# Designing a nanobody against a YbaB/EbfC protein

The target was a nucleoid-associated protein of the YbaB/EbfC family from Chloroflexota.

Target sequence: MSRQKNKPNKLSKGAGGIKGKFKQIQQLKQMQEEMKKTRSALAKEVVTVVSSEGGVTIEITGDQRVENILISKEFFASVDAKSLEDVLVKSVNEAIEQSQSLAASRLEKLTSGLGLGLS

Starting nanobody, numbered sequentially rather than by an antibody scheme: QVQLQESGGGLVQPGGSLRLSCAASGSTDSILRTGWYRQAPGKQREQVATILRNGGPKYADSVKGRFTISRDNAKNTVYLQMNSLKPEDTAVYYCNARRISSSGEVVNSWGQGTQVTVSS

Here is the predicted structure of the unmutated complex.
């Protein structure tokens, strides 16, 4: 590295802190607006989870609201209440996990795009 | 294995009304939600209204208060009552059913579309 990239000065430049604070305030306002839009969009996105047995389907929003559960007639006829409860617990928890992953992915893209990323 | 047949489109004056019907046949127990989409020339297809298997209706902001989606489970038919129609509502209207296929995959079934034209 032979030469330091154009970094003209150093500590006397704490005086640039007003410009830096103004930029940080603008980034926070932009982030707040984009987070509001992201949360609104997540409430409209739907993730669909099908149980491994294939008999239960759950639709959940990106903000973790369960919107639909379908239990097929064939599956319902083939199980007792205990078995159905076990499948529902597994399927609902999987739906929650997938919804949380969607939300986390959207928020990570947002923070990275605003220069606040943890990448 | 779900077939959708739309009907009820046509030409109407501004302020008029139309009622679209979407009759579903086949494996209708596999349907998670049924809805109406529309596509105007040169525009993207957009969701208009949907009704959930286990819930009530949802509407695009542009049609709230003017359009009502409903269903008749005995006839496997979903309706879109369109009131106070505007020229901006001119489009081909498509019925869509989001469902689970026999292989367990989420798929969409579409009707052929019905033309709605609002013109003075």
């Amino acid at each position: 590295m032979s030469r330091q990239k154009n970094k003209p000065n150093k500590l006397s430049k704490g005086a640039g802190g007003i410009k830096g604070k103004f930029k940080q305030i603008q980034q926070l306002k932009q982030m707040q607006e984009e987070m509001k839009k992201t949360r609104s969009a997540l409430a409209k996105e739907v993730v669909t989870v099908v149980s491994s047995e294939g008999g239960v389907t759950i639709e959940i929003t990106g903000d973790q609201r369960v919107e639909n559960i379908l239990i097929s007639k064939e599956f319902f006829a083939s199980v007792d209440a205990k078995s159905l409860e076990d499948v529902l617990v597994k399927s609902v928890n999987e739906a929650i996990e997938q919804s949380q992953s969607l939300a986390a992915s959207r928020l990570e893209k947002l923070t990275s795009g605003l220069g606040l990323g943890l990448s | 294995q779900v077939q959708l047949q739309e009907s009820g489109g046509g030409l109407v004056q501004p302020g008029g009304s139309l009622r679209l019907s979407c009759a579903a046949s086949g494996s209708t127990d596999s349907i998670l939600r049924t809805g109406w989409y529309r596509q105007a020339p040169g525009k993207q297809r957009e969701q208009v209204a949907t009704i959930l298997r286990n819930g009530g209706p949802k509407y695009a902001d542009s049609v709230k208060g003017r359009f009502t989606i409903s269903r008749d489970n005995a006839k496997n038919t979903v309706y879109l009552q369109m009131n106070s129609l505007k020229p901006e509502d001119t489009a081909v209207y498509y019925c869509n059913a989001r469902r689970i296929s026999s292989s367990g995959e989420v798929v969409n079934s579409w009707g052929q579309g019905t033309q709605v034209t609002v013109s003075s």

All structures and effects described here are model predictions, and none has been tested by experiment.

## The CDR3 loop

The first mutant, Gly104→Asn in the binder's CDR3, had stronger predicted binding than the starting design. Glycine had only grazed target Val50, whereas asparagine also brushed the target loop of Glu53, Gly54 and Gly55. This wider reach may have helped, although the contacts were light and binder Asn54 lost its backbone hydrogen bond to target Asn68. The mutant became the running best.

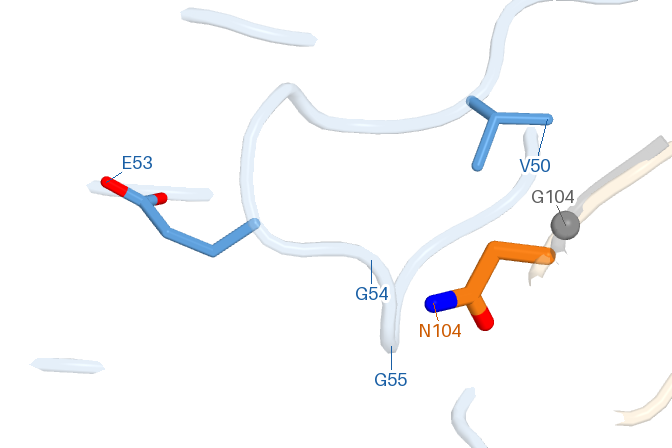
Gly104→Asn near target Val50, Glu53, Gly54 and Gly55, with the old side chain in gray, the new one in orange and target residues in blue. Here and below, any dashes link polar atoms that lie close in one sampled model; the text follows the consensus of the predictions, so the two can differ.

Arg98→Phe/Ile100→Thr, both in CDR3, was expected to reduce affinity sharply, and the mutant could not be placed reliably on the target. Arg98 had formed a hydrogen bond with target Thr48 and a salt bridge with Glu59, neither of which a phenylalanine side chain can supply. Threonine also offers less nonpolar surface than Ile100 had set against target Thr57. Either change could have been responsible, and neither was kept.

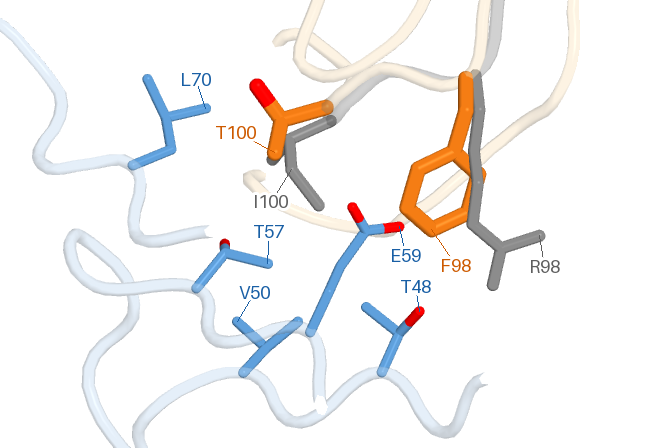
Arg98→Phe/Ile100→Thr overlaid on the earlier design's pose, with target Thr48, Val50, Thr57, Glu59 and Leu70.

## Side chains against the target's strands

For Leu32→Arg in CDR1, the predicted effect was strongly negative. Leucine had rested against target Thr57, Glu59 and Leu70, with its backbone hydrogen-bonded to Asn68. The mutant had no dependable binding geometry to inspect, but a long, charged side chain probably suited this packing site poorly, despite the nearby glutamate.

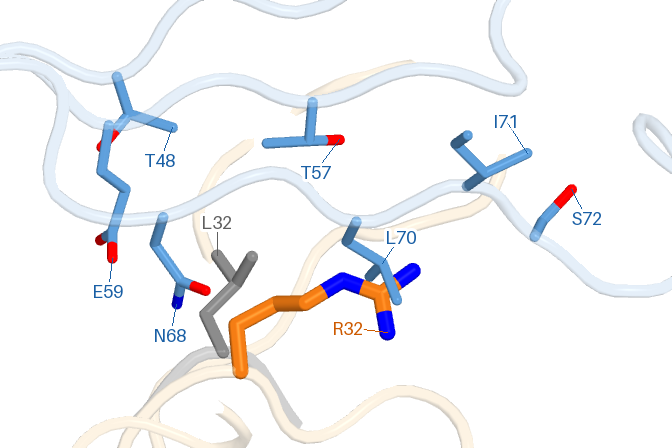
Leu32→Arg overlaid on the earlier design's pose, near target Thr57, Glu59, Asn68 and Leu70.

Val106→Trp in CDR3 made predicted binding much weaker. The compact valine had sat against target Thr48, whereas the mutant's position on the target was uncertain. The indole ring may have been too large for the space, so valine stayed.

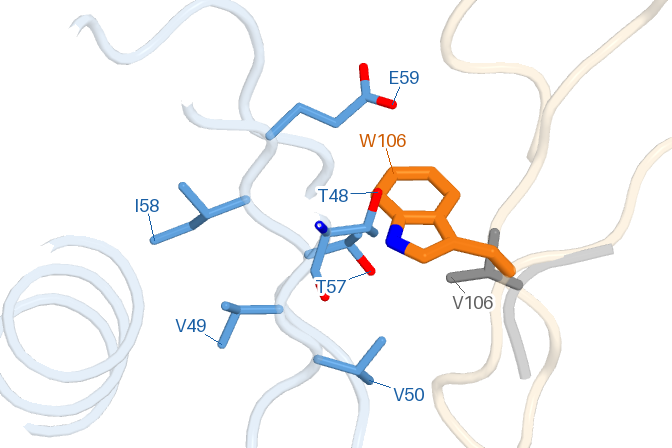
Val106→Trp overlaid on the earlier design's pose, near target Thr48, Val49, Val50 and Thr57.

Leu32→Lys/Asn104→Val was expected to lower affinity greatly and yielded no trustworthy complex. It put a charge where leucine had met target Thr57, Glu59 and Leu70, and replaced the amide beside the target's Gly54 loop. The resemblance to the Leu32→Arg result cast suspicion on lysine, but the two changes were not separated.

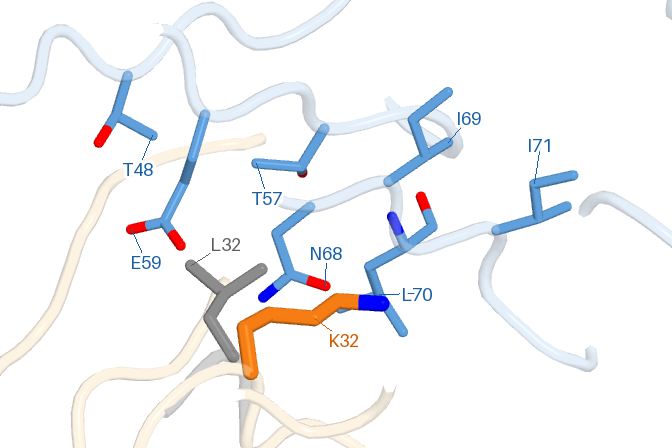
Leu32→Lys overlaid on the earlier design's pose, near target Thr57, Glu59, Asn68 and Leu70.

## Around target Leu70, Glu59 and Glu67

Arg53→Leu in CDR2 had a negative predicted effect. Both residues leaned on target Leu70, so the contacts did not explain the difference. This partly exposed-looking role was not proof of a need for hydrophobicity, and a polar side chain may have suited the surroundings better. Arginine was retained.

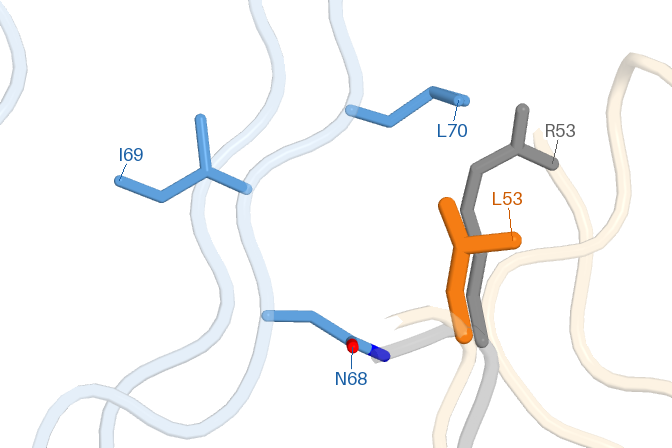
Arg53→Leu beside target Asn68, Ile69 and Leu70.

With Arg33→Lys/Leu52→Ile, predicted binding was weaker than for the running best. Arg33 in CDR1 had made salt bridges to target Glu59 and Glu67, but lysine held no lasting contact. In CDR2, isoleucine lay against Glu67 as leucine had. The lost bridges were the likelier cause, since arginine's broad guanidinium group can span carboxylates more readily than lysine's amine, though neither change was tried alone.

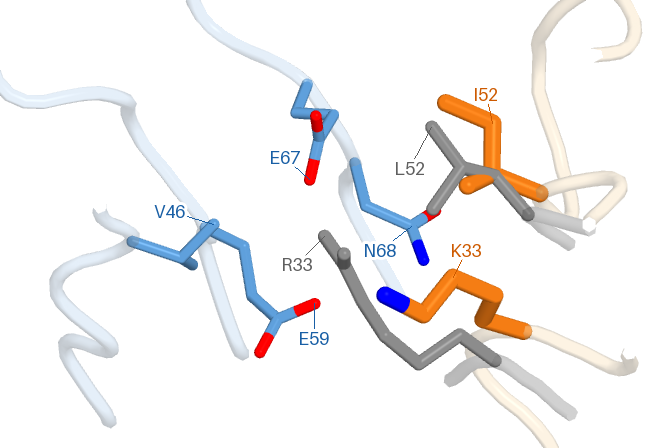
Arg33→Lys/Leu52→Ile with target Val46, Glu59, Glu67 and Asn68.

Leu32→Met was expected to reduce affinity. Methionine preserved the packing against target Thr57 and Glu59 and the backbone hydrogen bond to Asn68, but no longer touched Leu70. This suggested that leucine's branched shape mattered as well as its nonpolar character, and leucine remained.

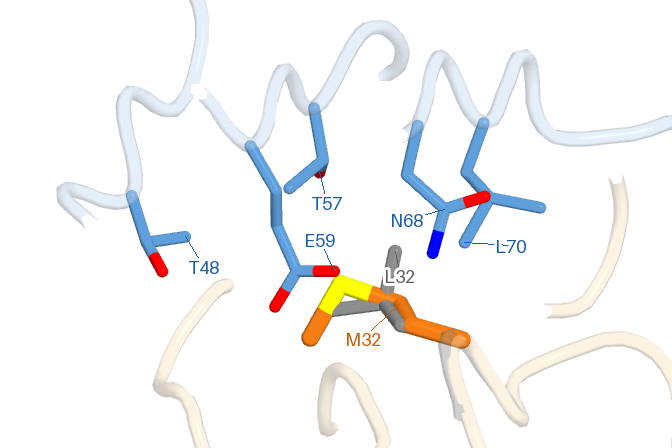
Leu32→Met among target Thr48, Thr57, Glu59, Asn68 and Leu70.

Arg98→Lys in CDR3 was expected to enhance affinity. Lysine maintained the hydrogen bond to target Thr48 and the salt bridge to Glu59, while binder Asn54 recovered its backbone hydrogen bond to target Asn68. The slimmer cation may have let the interface settle more comfortably. This mutant, carrying Asn104 and Lys98, became the running best.

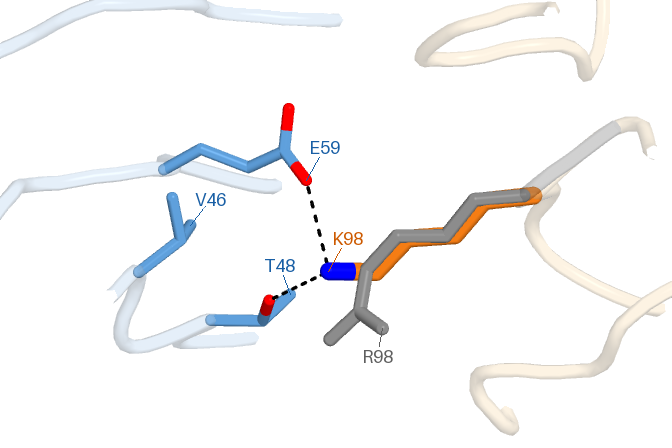
Arg98→Lys with target Val46, Thr48 and Glu59.

## CDR2 and its CDR1 neighbor

Arg53→His left predicted binding essentially unchanged. Histidine stayed against target Leu70 and added a hydrogen bond to the Ile69 backbone, and binder Leu52 gained contact with target Asn68. However, binder Asn54 lost its hydrogen bonds to Asn68 and Ile69. Gains and losses may have cancelled, and the change was not adopted.

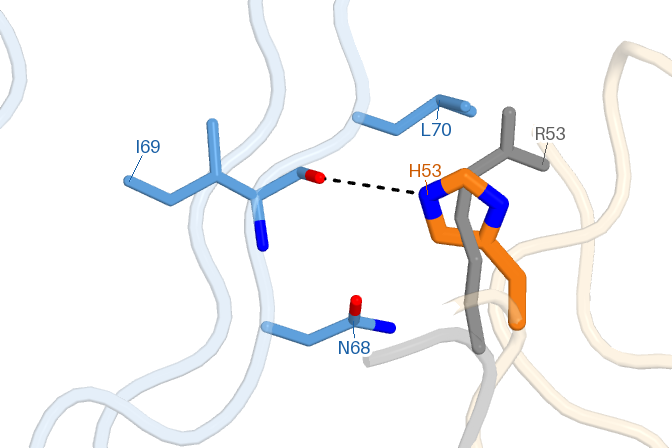
Arg53→His beside target Asn68, Ile69 and Leu70.

The predicted effect of Gly56→Leu in CDR2 was about neutral. Neither residue had a persistent contact with the target, yet binder Asn54 again lost its hydrogen bonds to target Asn68 and Ile69. Replacing a flexible glycine may have reshaped the loop. The running best stayed as it was.

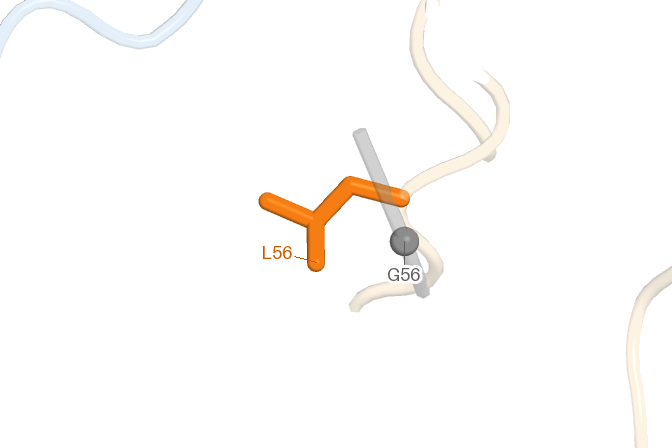
Gly56→Leu, with no target residue close enough to be drawn.

Arg33→Asp in CDR1 weakened predicted binding. The salt bridges to target Glu59 and Glu67 disappeared, and a negative charge now sat near Glu59. Lost attraction and added repulsion plausibly both contributed, so arginine was kept.

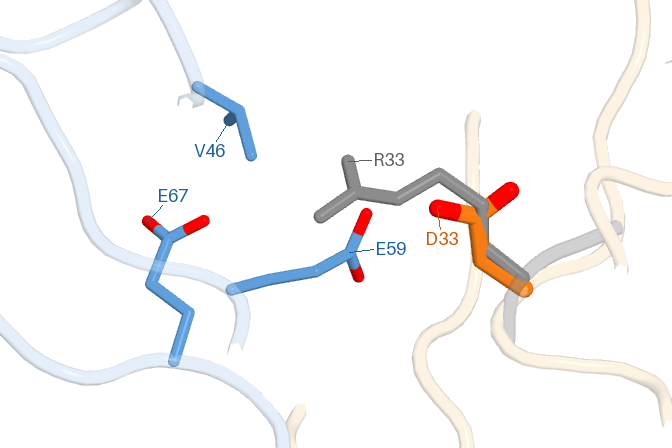
Arg33→Asp facing target Val46, Glu59 and Glu67.

For Arg53→His/Gly56→Leu, the predicted effect was positive. His53 packed against target Leu70 as arginine had, and Leu56 still made no stable target contact. Binder Leu52 gained packing against target Asn68, while binder Asn54 exchanged hydrogen bonds to Asn68 and the Ile69 backbone for one to the Glu67 backbone.

Each change had been roughly neutral alone, so the benefit belonged to the pair, perhaps through a shift in the shape of CDR2. Both joined Lys98 and Asn104 in the running best.

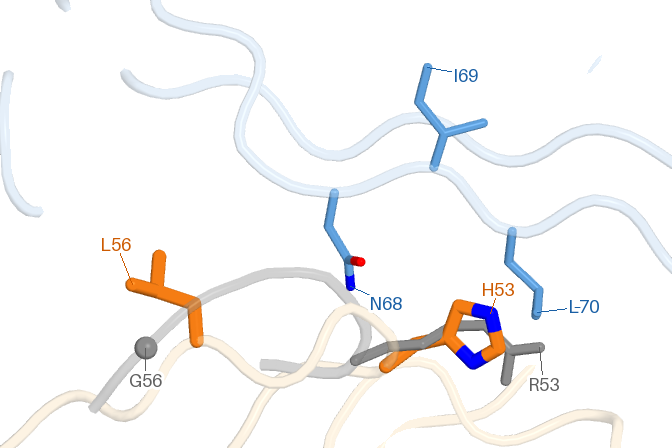
Arg53→His/Gly56→Leu with target Asn68, Ile69 and Leu70.

## Side chains facing target Glu67

Leu52→Gly/Asn104→Ser was expected to reduce affinity. Leu52 had covered target Glu67 and Asn68, whereas glycine only skimmed Asn68. Asn104, which by now packed against target Gly54, gave way to a serine that lightly touched Val50 and Gly54. Binder Asn54 gained packing against target Asn68, apparently too little to compensate. Both smaller residues loosened contacts, so the loss could not be assigned to either, and the mutant was dropped.

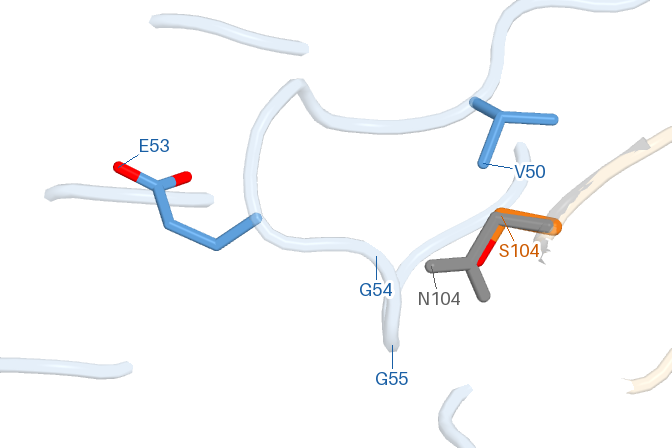
Asn104→Ser near target Val50, Glu53, Gly54 and Gly55.

Predicted binding was far weaker with Arg33→Ile, and no reliable bound arrangement emerged. Isoleucine cannot replace arginine's salt bridges to target Glu59 and Glu67, and would present a nonpolar group to these carboxylates. Every mutant lacking Arg33 had fared worse, which suggested a specific need for arginine here.

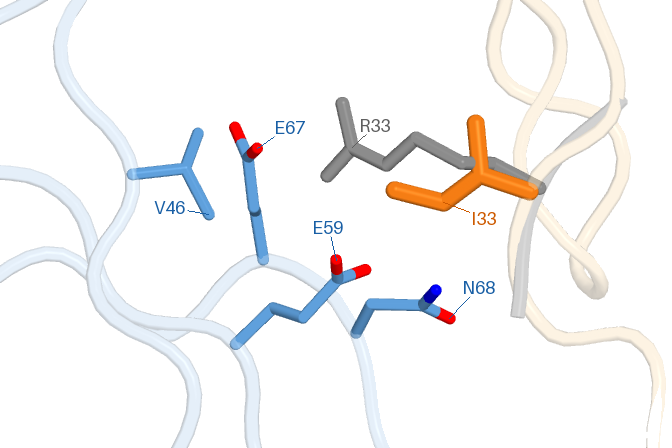
Arg33→Ile overlaid on the earlier design's pose, with target Val46, Glu59, Glu67 and Asn68.

Leu52→Arg had a large negative predicted effect. Arginine retained the packing against target Glu67 and Asn68 and hydrogen-bonded to the Glu67 backbone, while binder Asn54 lost its bond to that backbone. Binder His53 gained hydrogen bonds to target Asn68 and the Ile69 backbone.

These contacts did not account for so large a decline. One possibility was that the extra positive charge, which formed no salt bridge, was unwelcome near binder Arg33 and Lys58. Leucine stayed.

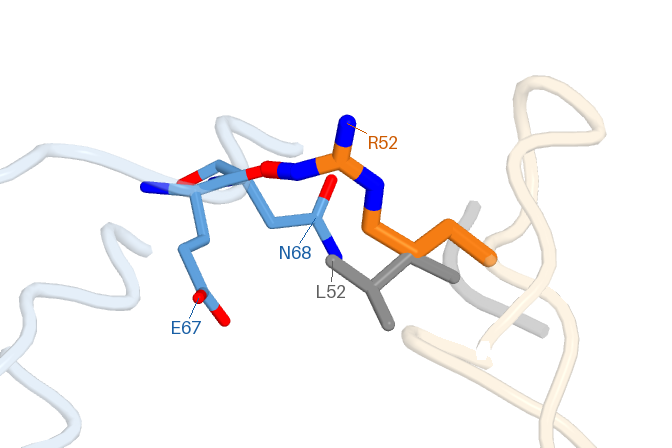
Leu52→Arg beside target Glu67 and Asn68.

## The interface as a whole

The best design overall carried Arg53→His/Gly56→Leu/Arg98→Lys/Gly104→Asn. Its predicted binding was much stronger than that of the starting nanobody, and its interface was modelled with confidence.

Final sequence: QVQLQESGGGLVQPGGSLRLSCAASGSTDSILRTGWYRQAPGKQREQVATILHNGLPKYADSVKGRFTISRDNAKNTVYLQMNSLKPEDTAVYYCNAKRISSSNEVVNSWGQGTQVTVSS

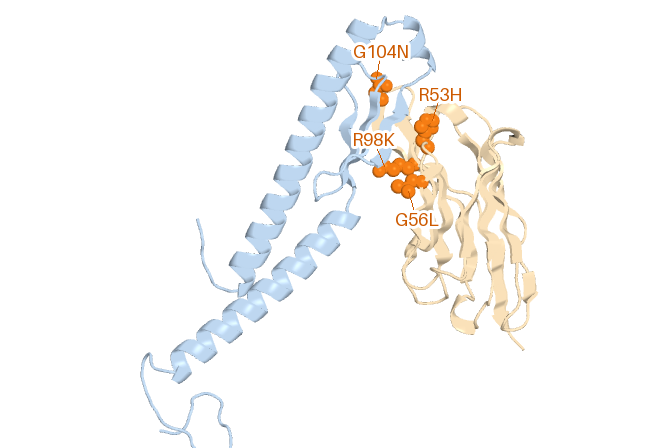
The whole final complex, with the target in pale blue, the binder in pale orange and side chains that differ from the start as orange spheres.

The predictions favored positive charges placed precisely against the target's acidic strand residues. Binder position 33 called for arginine, bridging target Glu59 and Glu67, while position 98 did best with lysine, reaching Thr48 and Glu59. Binder Lys58 paired with target Glu67 and binder Asp29 with target Lys73, though neither was varied.

Around these charges, the predictions favored aliphatic side chains of moderate size: binder Leu32 against target Thr57, Glu59 and Leu70, Leu52 against Glu67 and Asn68, Ile100 against Thr57, and Val106 against Thr48. The evidence for Ile100 was limited because it was changed only alongside position 98. Asparagine at binder position 104 was preferred to glycine beside the target's Gly54 loop. In CDR2, His53 against target Leu70 and the non-contacting Leu56 helped only together, with binder Asn54 bonding to the target's Glu67 backbone.

The predictions argued against replacing binder Arg33, putting leucine at position 53 or a bulky ring at 106, and swapping Leu32 even for methionine. They also disfavored arginine at the packing positions 32 and 52, despite the target glutamates beside them.